Target, 8-oxo-dGTP diphosphatase from Lactobacillales: MKEINVVGAIMIKNNEVFCCQRPFDKTLGGLWEFPGGKIEKNETEEKALYREIVEELECEIQNLNFFERTSYVYDFGKVNLSTFTCEIVTGEPVLTEHLDAKWLPYHKLDTVDWAPADIPIVKKLMTIDDVRNGYDK

Starting design, a 93-residue minibinder: DDDEEDEKKLLKILTELYKLAKKVKRELRKKGKTNKEVEELKSLLHEVMKIFKKKGLKAAKEALLTVIKKMEKFMKEMGVDFDFDEYYKFVNQ

In silico complex, binder last:
Amino acid sequence: MKEINVVGAIMIKNNEVFCCQRPFDKTLGGLWEFPGGKIEKNETEEKALYREIVEELECEIQNLNFFERTSYVYDFGKVNLSTFTCEIVTGEPVLTEHLDAKWLPYHKLDTVDWAPADIPIVKKLMTIDDVRNGYDK
Amino acid sequence: DDDEEDEKKLLKILTELYKLAKKVKRELRKKGKTNKEVEELKSLLHEVMKIFKKKGLKAAKEALLTVIKKMEKFMKEMGVDFDFDEYYKFVNQ
């Protein structure tokens, strides 16, 4: 089975998460994902993420912190997704490849249809929102 | 097999038209305008995708034809010159 190692950015701004929609004519078309892409040969996860975000969104990110790793088996292969929380340094994202994008508060992350590999990440993020909004005590 | 190629072309056309609608929305904002018709067109393209998954290619082509006509009328009202001939050819074959 082919394994595909990808990185995804959980870009946080004003307590919202940047979510992107895949084009209809791509694998998993119309589903939502964290922006990112394949890790290239001899490339670290963080270097791959910096590169992909510049390419896909024409912006720069900082303060990358590992968040979660998931795996999902699709018909085309096993996707291993590593995600990092991060912040935009300057500018606003400009979509170069994605069909659409939204800034969503944590409690609204489930209002779009996520790619299967991203779903555990989304669920974890929504749980953190519950703790932060006062369920912690 | 030929249906597989037509399905790929349908999905590419939906993506192209959706991107066109977004481009028009951006241009309207530069003129200080918002437009509910553009949001409606984007929504209709999503509906074509849902129809395709539920009812298949023929039903999707019929729905897409309606969206193409609405989009063409909207582009003419906006004064935007865009060629829809290849899209009409696809849905009428």
């Amino acid at each position: 089975m082919k394994e595909i190692n990808v990185v995804g950015a959980i870009m946080i701004k004003n307590n919202e998460v940047f979510c992107c929609q895949r084009p209809f004519d791509k694998t998993l078309g119309g589903l939502w994902e964290f922006p990112g892409g394949k890790i290239e040969k001899n490339e670290t996860e963080e270097k791959a993420l910096y590169r992909e975000i510049v390419e896909e969104l024409e912006c720069e990110i900082q303060n990358l912190n590992f968040f979660e790793r998931t795996s999902y088996v699709y018909d085309f292969g096993k996707v291993n997704l590593s995600t990092f929380t991060c912040e935009i340094v300057t500018g606003e994202p400009v979509l170069t490849e994605h069909l659409d994008a939204k800034w969503l508060p944590y409690h609204k992350l489930d209002t779009v249809d996520w790619a299967p590999a991203d779903i555990p990440i989304v669920k974890k993020l929504m749980t953190i929102d519950d703790v932060r909004n006062g369920y912690d005590k | 097999d030929d249906d597989e190629e037509d399905e790929k072309k349908l999905l590419k056309i939906l993506t192209e038209l959706y991107k066109l609608a977004k481009k028009v929305k951006r241009e309207l904002r530069k003129k200080g305008k918002t437009n509910k018709e553009v949001e409606e067109l984007k929504s209709l393209l999503h509906e074509v995708m849902k129809i395709f998954k539920k009812k298949g290619l023929k039903a999707a082509k019929e729905a897409l034809l309606t969206v193409i006509k609405k989009m063409e009328k909207f582009m003419k009202e906006m004064g935007v010159d865009f060629d829809f001939d290849e899209y009409y050819k696809f849905v009428n074959q």

The site on the target consists of Q21, G30, L99 and D100 in strands, together with P23, F24, D25, G29, L95, E97 and H98 in loops. The starting design cannot be placed on the target with any confidence. Nothing here comes from a binding measurement: every structure and every effect is a prediction. Each variant is made from the best design so far, called the parent, and is compared with it.

## Y18F

Y18, in helix 1 of the binder, loses its hydroxyl to become phenylalanine. With the parent's placement uncertain, the tyrosine has no known partners. The variant ranks lower and is dropped. Its placement is also unreliable, so contacts cannot explain the result.

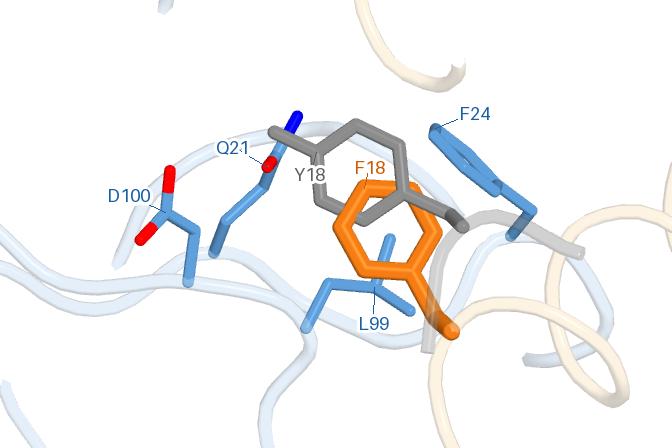
Y18F, with the old side chain in gray, the new one in orange, and target residues Q21, F24, L99 and D100 in blue. Throughout, dashed lines are the polar contacts of just the one model drawn; the text goes by what most predictions agree on, which may be fewer bonds.

## K22A

K22, another helix 1 residue with no assignable contacts, is cut back to alanine. The predicted effect is negative, and the starting design remains the parent. There is still no dependable model of the complex from which to draw a reason.

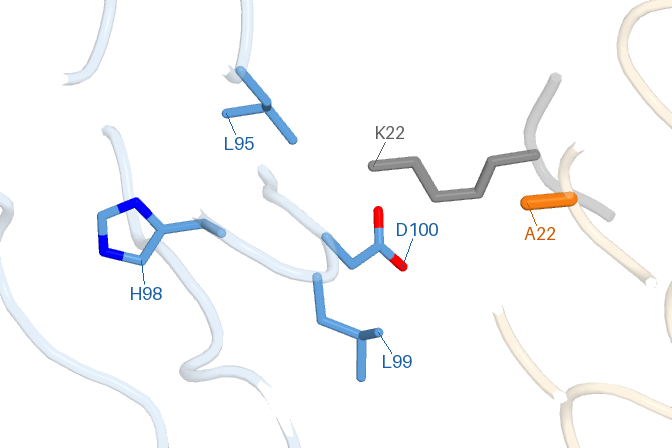
K22A with target residues L95, H98, L99 and D100.

## Y18F/H46N

Y18F is now paired with a change from histidine to asparagine in helix 2. Neither original residue has established contacts. This variant ranks far higher and becomes the parent.

The binder now takes up a defined position. F18 rests against target F24, L99 and D100, and N46 hydrogen-bonds to target Q21. Since Y18F alone ranks lower, H46N makes the difference in the presence of F18, perhaps because its amide fixes helix 2 beside the hydrophobic contact. Whether H46N would be enough alone is untested.

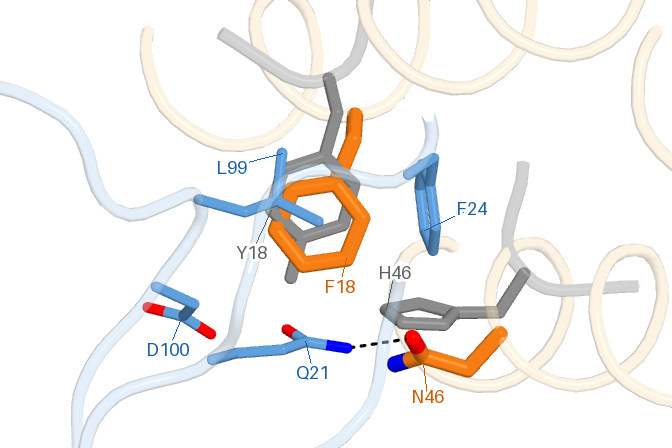
Y18F/H46N with target residues Q21, F24, L99 and D100.

## K22Q

In the new parent, K22 of helix 1 hydrogen-bonds to the backbone of target L99. With glutamine in its place, predicted affinity is higher, and the mutation is carried forward. Q22 keeps the backbone bond and also hydrogen-bonds to target D100. The neutral amide probably fits the geometry of this strand better than lysine does, even with an acidic residue close by.

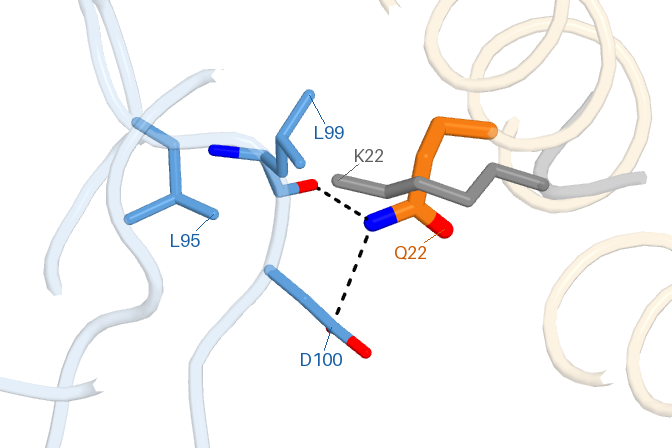
K22Q beside target L95, L99 and D100.

## L45W

L45 in helix 2, which only grazes target F24, becomes tryptophan. The variant is a far poorer predicted binder and is set aside. It no longer has a reliable position on the target. A likely explanation is that the large indole does not fit, either at the interface or against the binder's own helices. A light contact need not mean that there is room to fill.

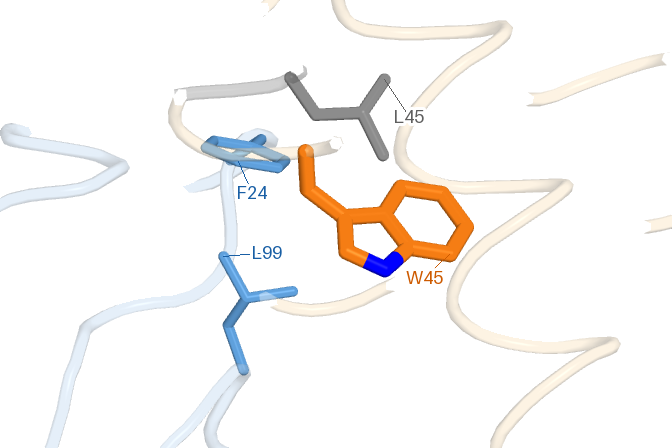
L45W with target residues F24 and L99.

## M49H

Histidine replaces M49, a helix 2 residue that lies against target F24 and G29. The predicted effect is positive, and H49 joins the parent.

H49 stays on target F24 but gives up G29, and binder K53 loses its hydrogen bond to the G29 backbone. Meanwhile binder T15 gains contact with target L99. The binder may settle in a way that favors helix 1, although the contacts alone do not show why the exchange pays.

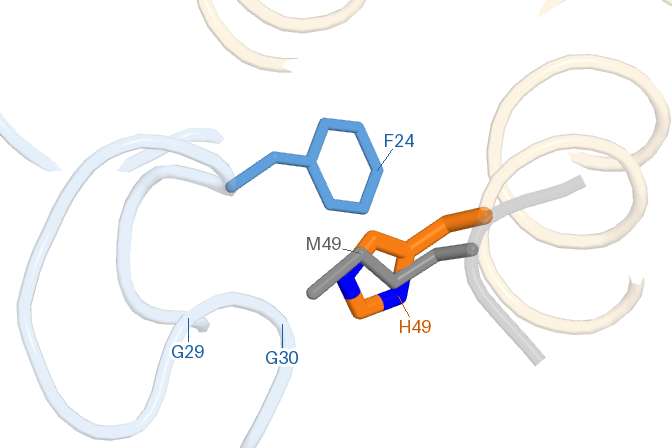
M49H near target F24, G29 and G30.

## L11F

L11 in helix 1 touches target F24 and D25, and here becomes phenylalanine. Predicted affinity is much lower, so the leucine stays. F11 meets the same target residues, which leaves the drop without an evident cause. Possibly a rigid, flat ring sits less comfortably in this space than a smaller branched side chain.

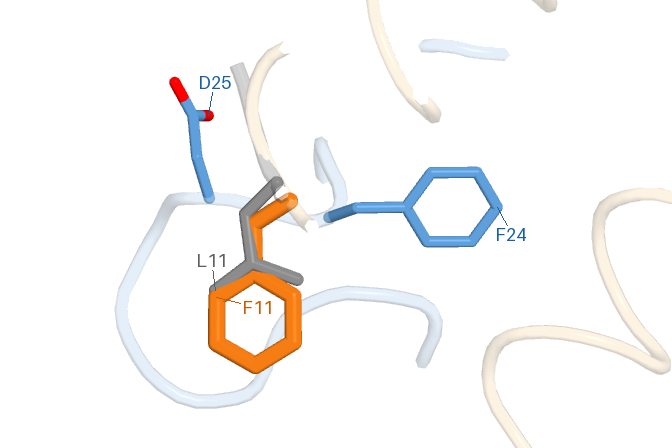
L11F with target residues F24 and D25.

## F18P

Proline is put into helix 1 in place of F18, whose ring contacts target F24, L99 and D100. The variant ranks far lower and is discarded.

P18 makes only a faint contact with target L99, and binder Q22 loses its hydrogen bonds to the L99 backbone and to D100. Proline has no backbone NH to support a helix and little reach, so it probably both empties the hydrophobic contact and distorts the turn leading to Q22.

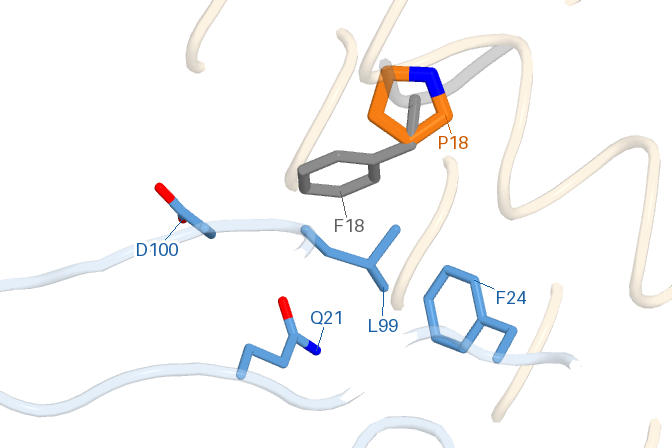
F18P among target residues Q21, F24, L99 and D100.

## L14W/H49F

L14 in helix 1 and H49 in helix 2 both lean on target F24, and they become tryptophan and phenylalanine respectively. The result is expected to be a much weaker binder, and neither mutation is kept. The complex can no longer be modelled with confidence. Larger rings may crowd the space that receives target F24, but the effects of the two mutations cannot be separated.

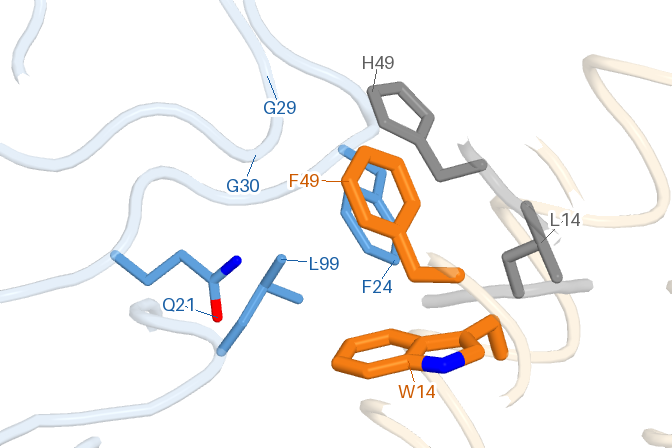
L14W/H49F with target residues Q21, F24, G29, G30 and L99.

## T15I

T15 in helix 1 hydrogen-bonds to the backbone of target F24 and D25 and sits against D25 and L99. Isoleucine keeps its branched shape but has no hydroxyl. The predicted effect is strongly negative, and the parent is unchanged.

I15 touches target F24, D25 and L99, but the bonds to the loop backbone are gone, as is the bond from binder Q22 to the L99 backbone. Nonpolar contact apparently cannot make up for leaving these polar backbone groups without their partner.

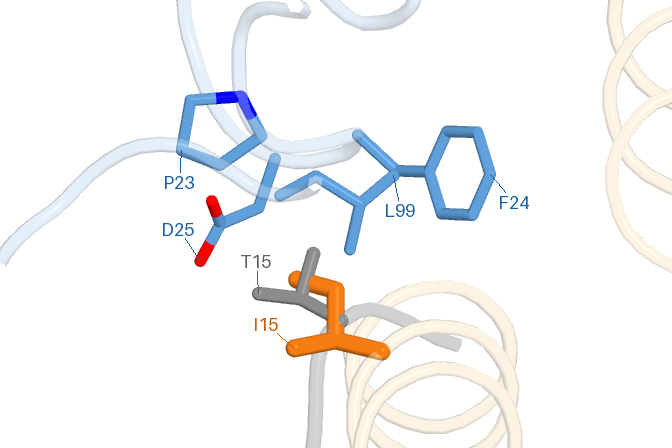
T15I beside target P23, F24, D25 and L99.

## L14V/N46Q

This variant shortens L14, which contacts target F24 from helix 1, and lengthens N46, which hydrogen-bonds to target Q21 from helix 2. It ranks far lower and is not carried forward.

V14 still reaches target F24, while Q46 keeps the bond to Q21 and also meets F24. Binder T15 loses contact with target L99. These modest differences do not readily account for so large a drop. Valine's weaker preference for helices or glutamine's extra length could shift the fit, and either mutation may be responsible.

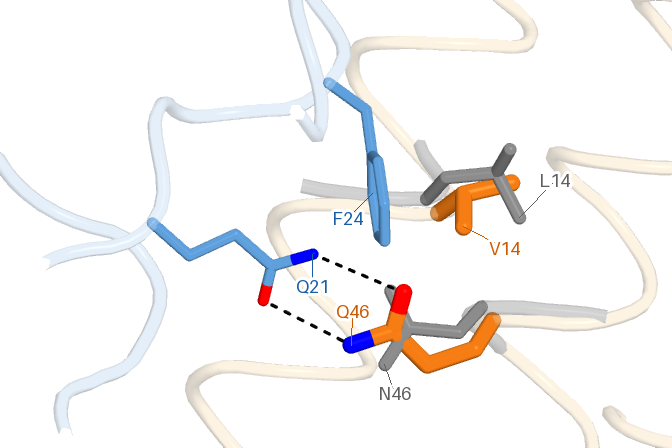
L14V/N46Q with target residues Q21 and F24.

## F18M

Methionine takes the place of F18, the helix 1 residue lying against target F24, L99 and D100. Predicted affinity is about the same, and the parent keeps F18.

M18 retains target F24 and L99 but not D100, and binder R26 picks up a contact with target V94. This suggests that a sizeable, flexible hydrophobic side chain can do much of the ring's work, and that aromaticity is not essential here.

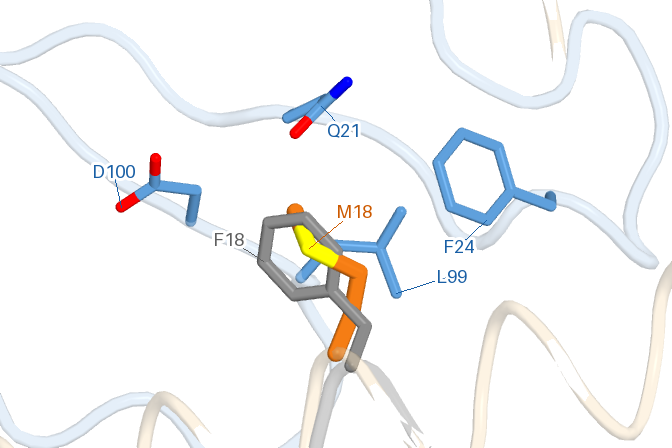
F18M with target residues Q21, F24, L99 and D100.

## L14F/K19H

Both mutations fall in helix 1, where L14 contacts target F24 and K19 just brushes target E97 and H98. The variant is a much poorer predicted binder, so both are dropped.

F14 remains against target F24, and H19 contacts target L99. Nothing in these contacts explains the loss. Every variant that replaces L14 fares badly, which hints that leucine's size and shape suit the position, but each also carries another mutation.

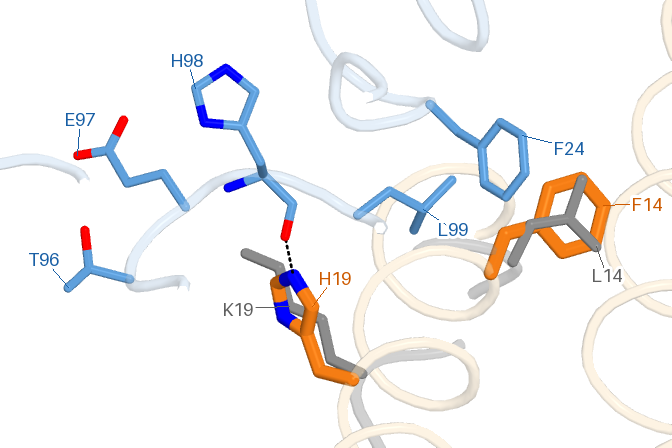
L14F/K19H near target F24, T96, E97, H98 and L99.

## F18D

F18, with its contacts from helix 1 to target F24, L99 and D100, is exchanged for a short, negatively charged aspartate. Predicted affinity is far lower, and F18 is retained.

D18 touches only target L99. Binder K42 gains a hydrogen bond to the L99 backbone, but binder T15 loses its L99 contact and Q22 loses its bonds to L99 and D100. A carboxylate is probably costly to bury among hydrophobic side chains, and target D100 may repel it. As with proline, the disturbance spreads to neighboring binder residues.

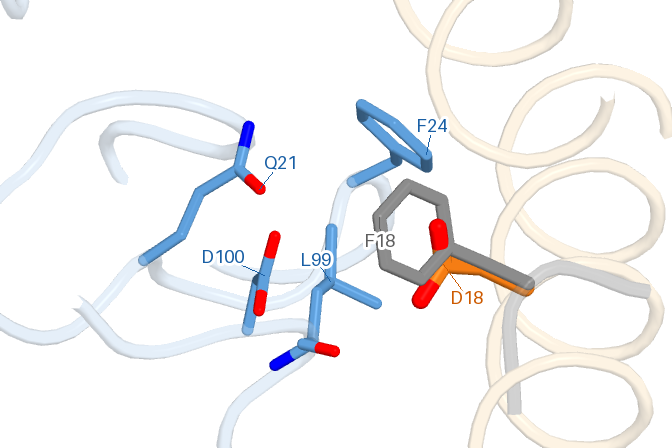
F18D among target residues Q21, F24, L99 and D100.

## K19Y

K19 in helix 1, in only marginal contact with target E97 and H98, becomes tyrosine. The variant is expected to be a stronger binder and takes over as the parent.

Y19 lies against target E97 and L99 and hydrogen-bonds to the E97 backbone. Tyrosine seems to suit this mixed surface, offering a ring for the nonpolar atoms and a hydroxyl for the backbone. The flexible lysine probably gains little from having a glutamate nearby.

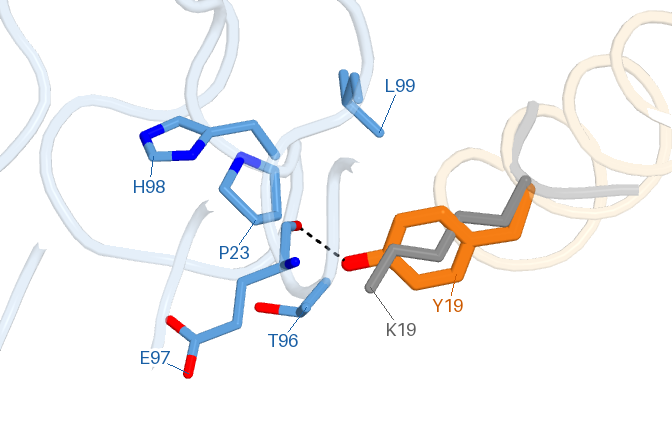
K19Y with target residues P23, T96, E97, H98 and L99.

## T15L

Leucine replaces T15 in helix 1. In the current parent, the threonine hydrogen-bonds to the side chain of target D25 as well as to the F24 and D25 backbone, and it rests on D25 and L99. The variant ranks far lower, and T15 stays.

L15 touches target F24 and D25 without any hydrogen bond, and binder Y19 loses its hold on target E97. Binder N46 gains contact with target F24, and binder K50 forms a salt bridge with target D113, but these do not compensate. Taken with T15I, the result points to a need for threonine's hydroxyl, its small size, or both.

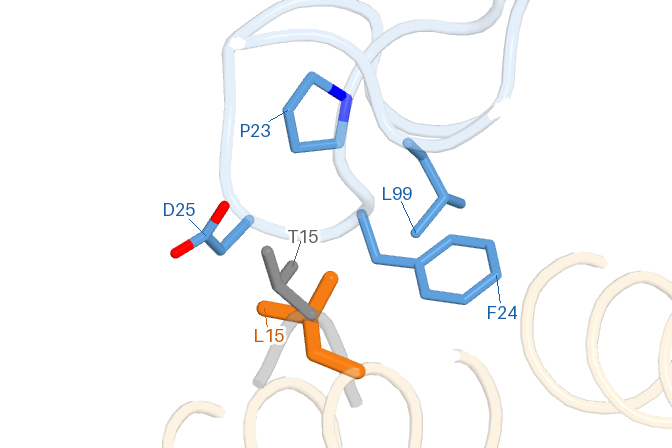
T15L beside target P23, F24, D25 and L99.

## L45Y

Tyrosine is substituted for L45, the helix 2 residue at the fringe of target F24. The predicted effect is strongly negative, and the mutation is not kept. As with tryptophan, no trustworthy placement remains. The two results suggest that this position cannot accommodate a bulky aromatic side chain.

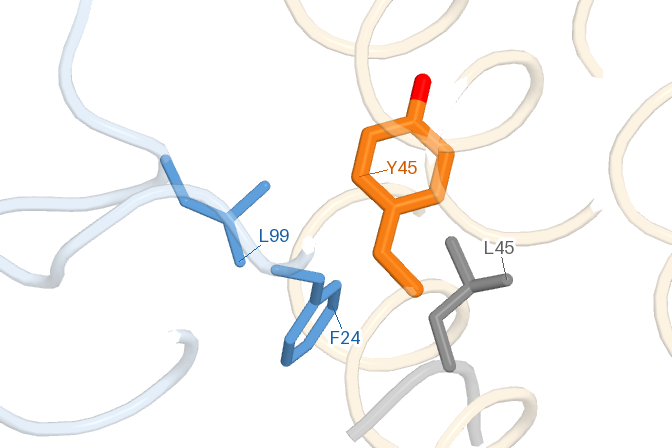
L45Y with target residues F24 and L99.

## N46F/H49K

In helix 2, phenylalanine replaces N46, the hydrogen-bond partner of target Q21, and lysine replaces H49, which lies against target F24. The variant is a far poorer predicted binder, and the parent stands.

Its position on the target is too uncertain to assign contacts. Phenylalanine cannot make asparagine's side-chain hydrogen bond, and lysine would bring a charge next to a hydrophobic contact. Either change, or both, could explain the result.

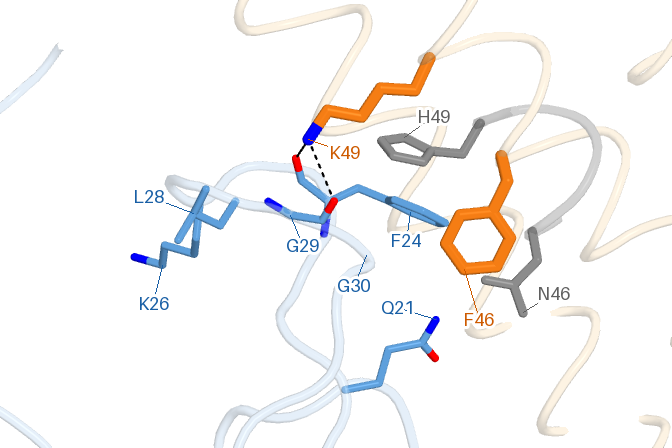
N46F/H49K with target residues Q21, F24, K26, L28, G29 and G30.

## The resulting design

The best design overall is Y18F/K19Y/K22Q/H46N/M49H: DDDEEDEKKLLKILTELFYLAQKVKRELRKKGKTNKEVEELKSLLNEVHKIFKKKGLKAAKEALLTVIKKMEKFMKEMGVDFDFDEYYKFVNQ

It ranks far higher than the starting design, and its interface, formed by helices 1 and 2, is predicted with confidence.

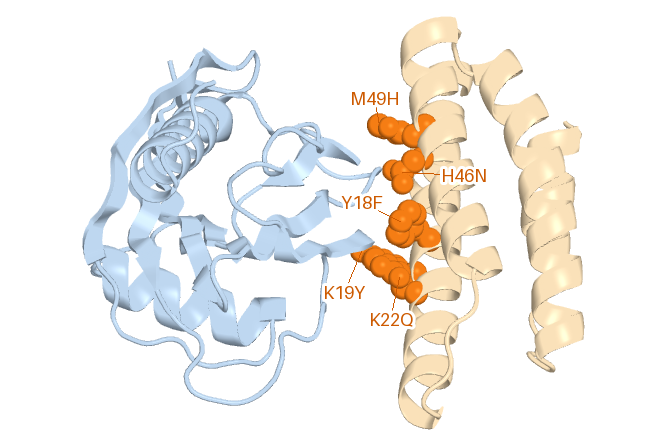
The whole final complex, with the target in pale blue, the binder in pale orange and the side chains that differ from the start as orange spheres.

## What the predictions favor

The predictions favor a binder that fits closely around target F24 and extends its hydrophobic contact to target L99. Binder L11, L14, F18 and H49 gather around the former, while T15, F18 and Y19 cover the latter. Position 18 calls for a sizeable hydrophobic side chain, with phenylalanine and methionine about equal. Leucine is preferred to phenylalanine at 11, and histidine to methionine at 49. Leucine also looks the safest choice at 14, though that evidence comes only from paired mutations.

Around this center, the favored side chains are neutral hydrogen-bond partners, several of which reach the target's backbone. Threonine at binder position 15 holds the loop at target F24 and D25, tyrosine at 19 reaches target E97, glutamine at 22 engages target L99 and D100, and asparagine at 46 pairs with target Q21. Binder K42 forms a salt bridge with target D100, while binder E39 puts a like charge near that same aspartate. Neither position is varied, so their contributions are unknown.

The predictions weigh against large aromatics at binder positions 11 and 45, isoleucine or leucine in place of T15, and proline or aspartate at 18. Near target F24, they favor keeping the close fit and its hydrogen bonds over adding bulk.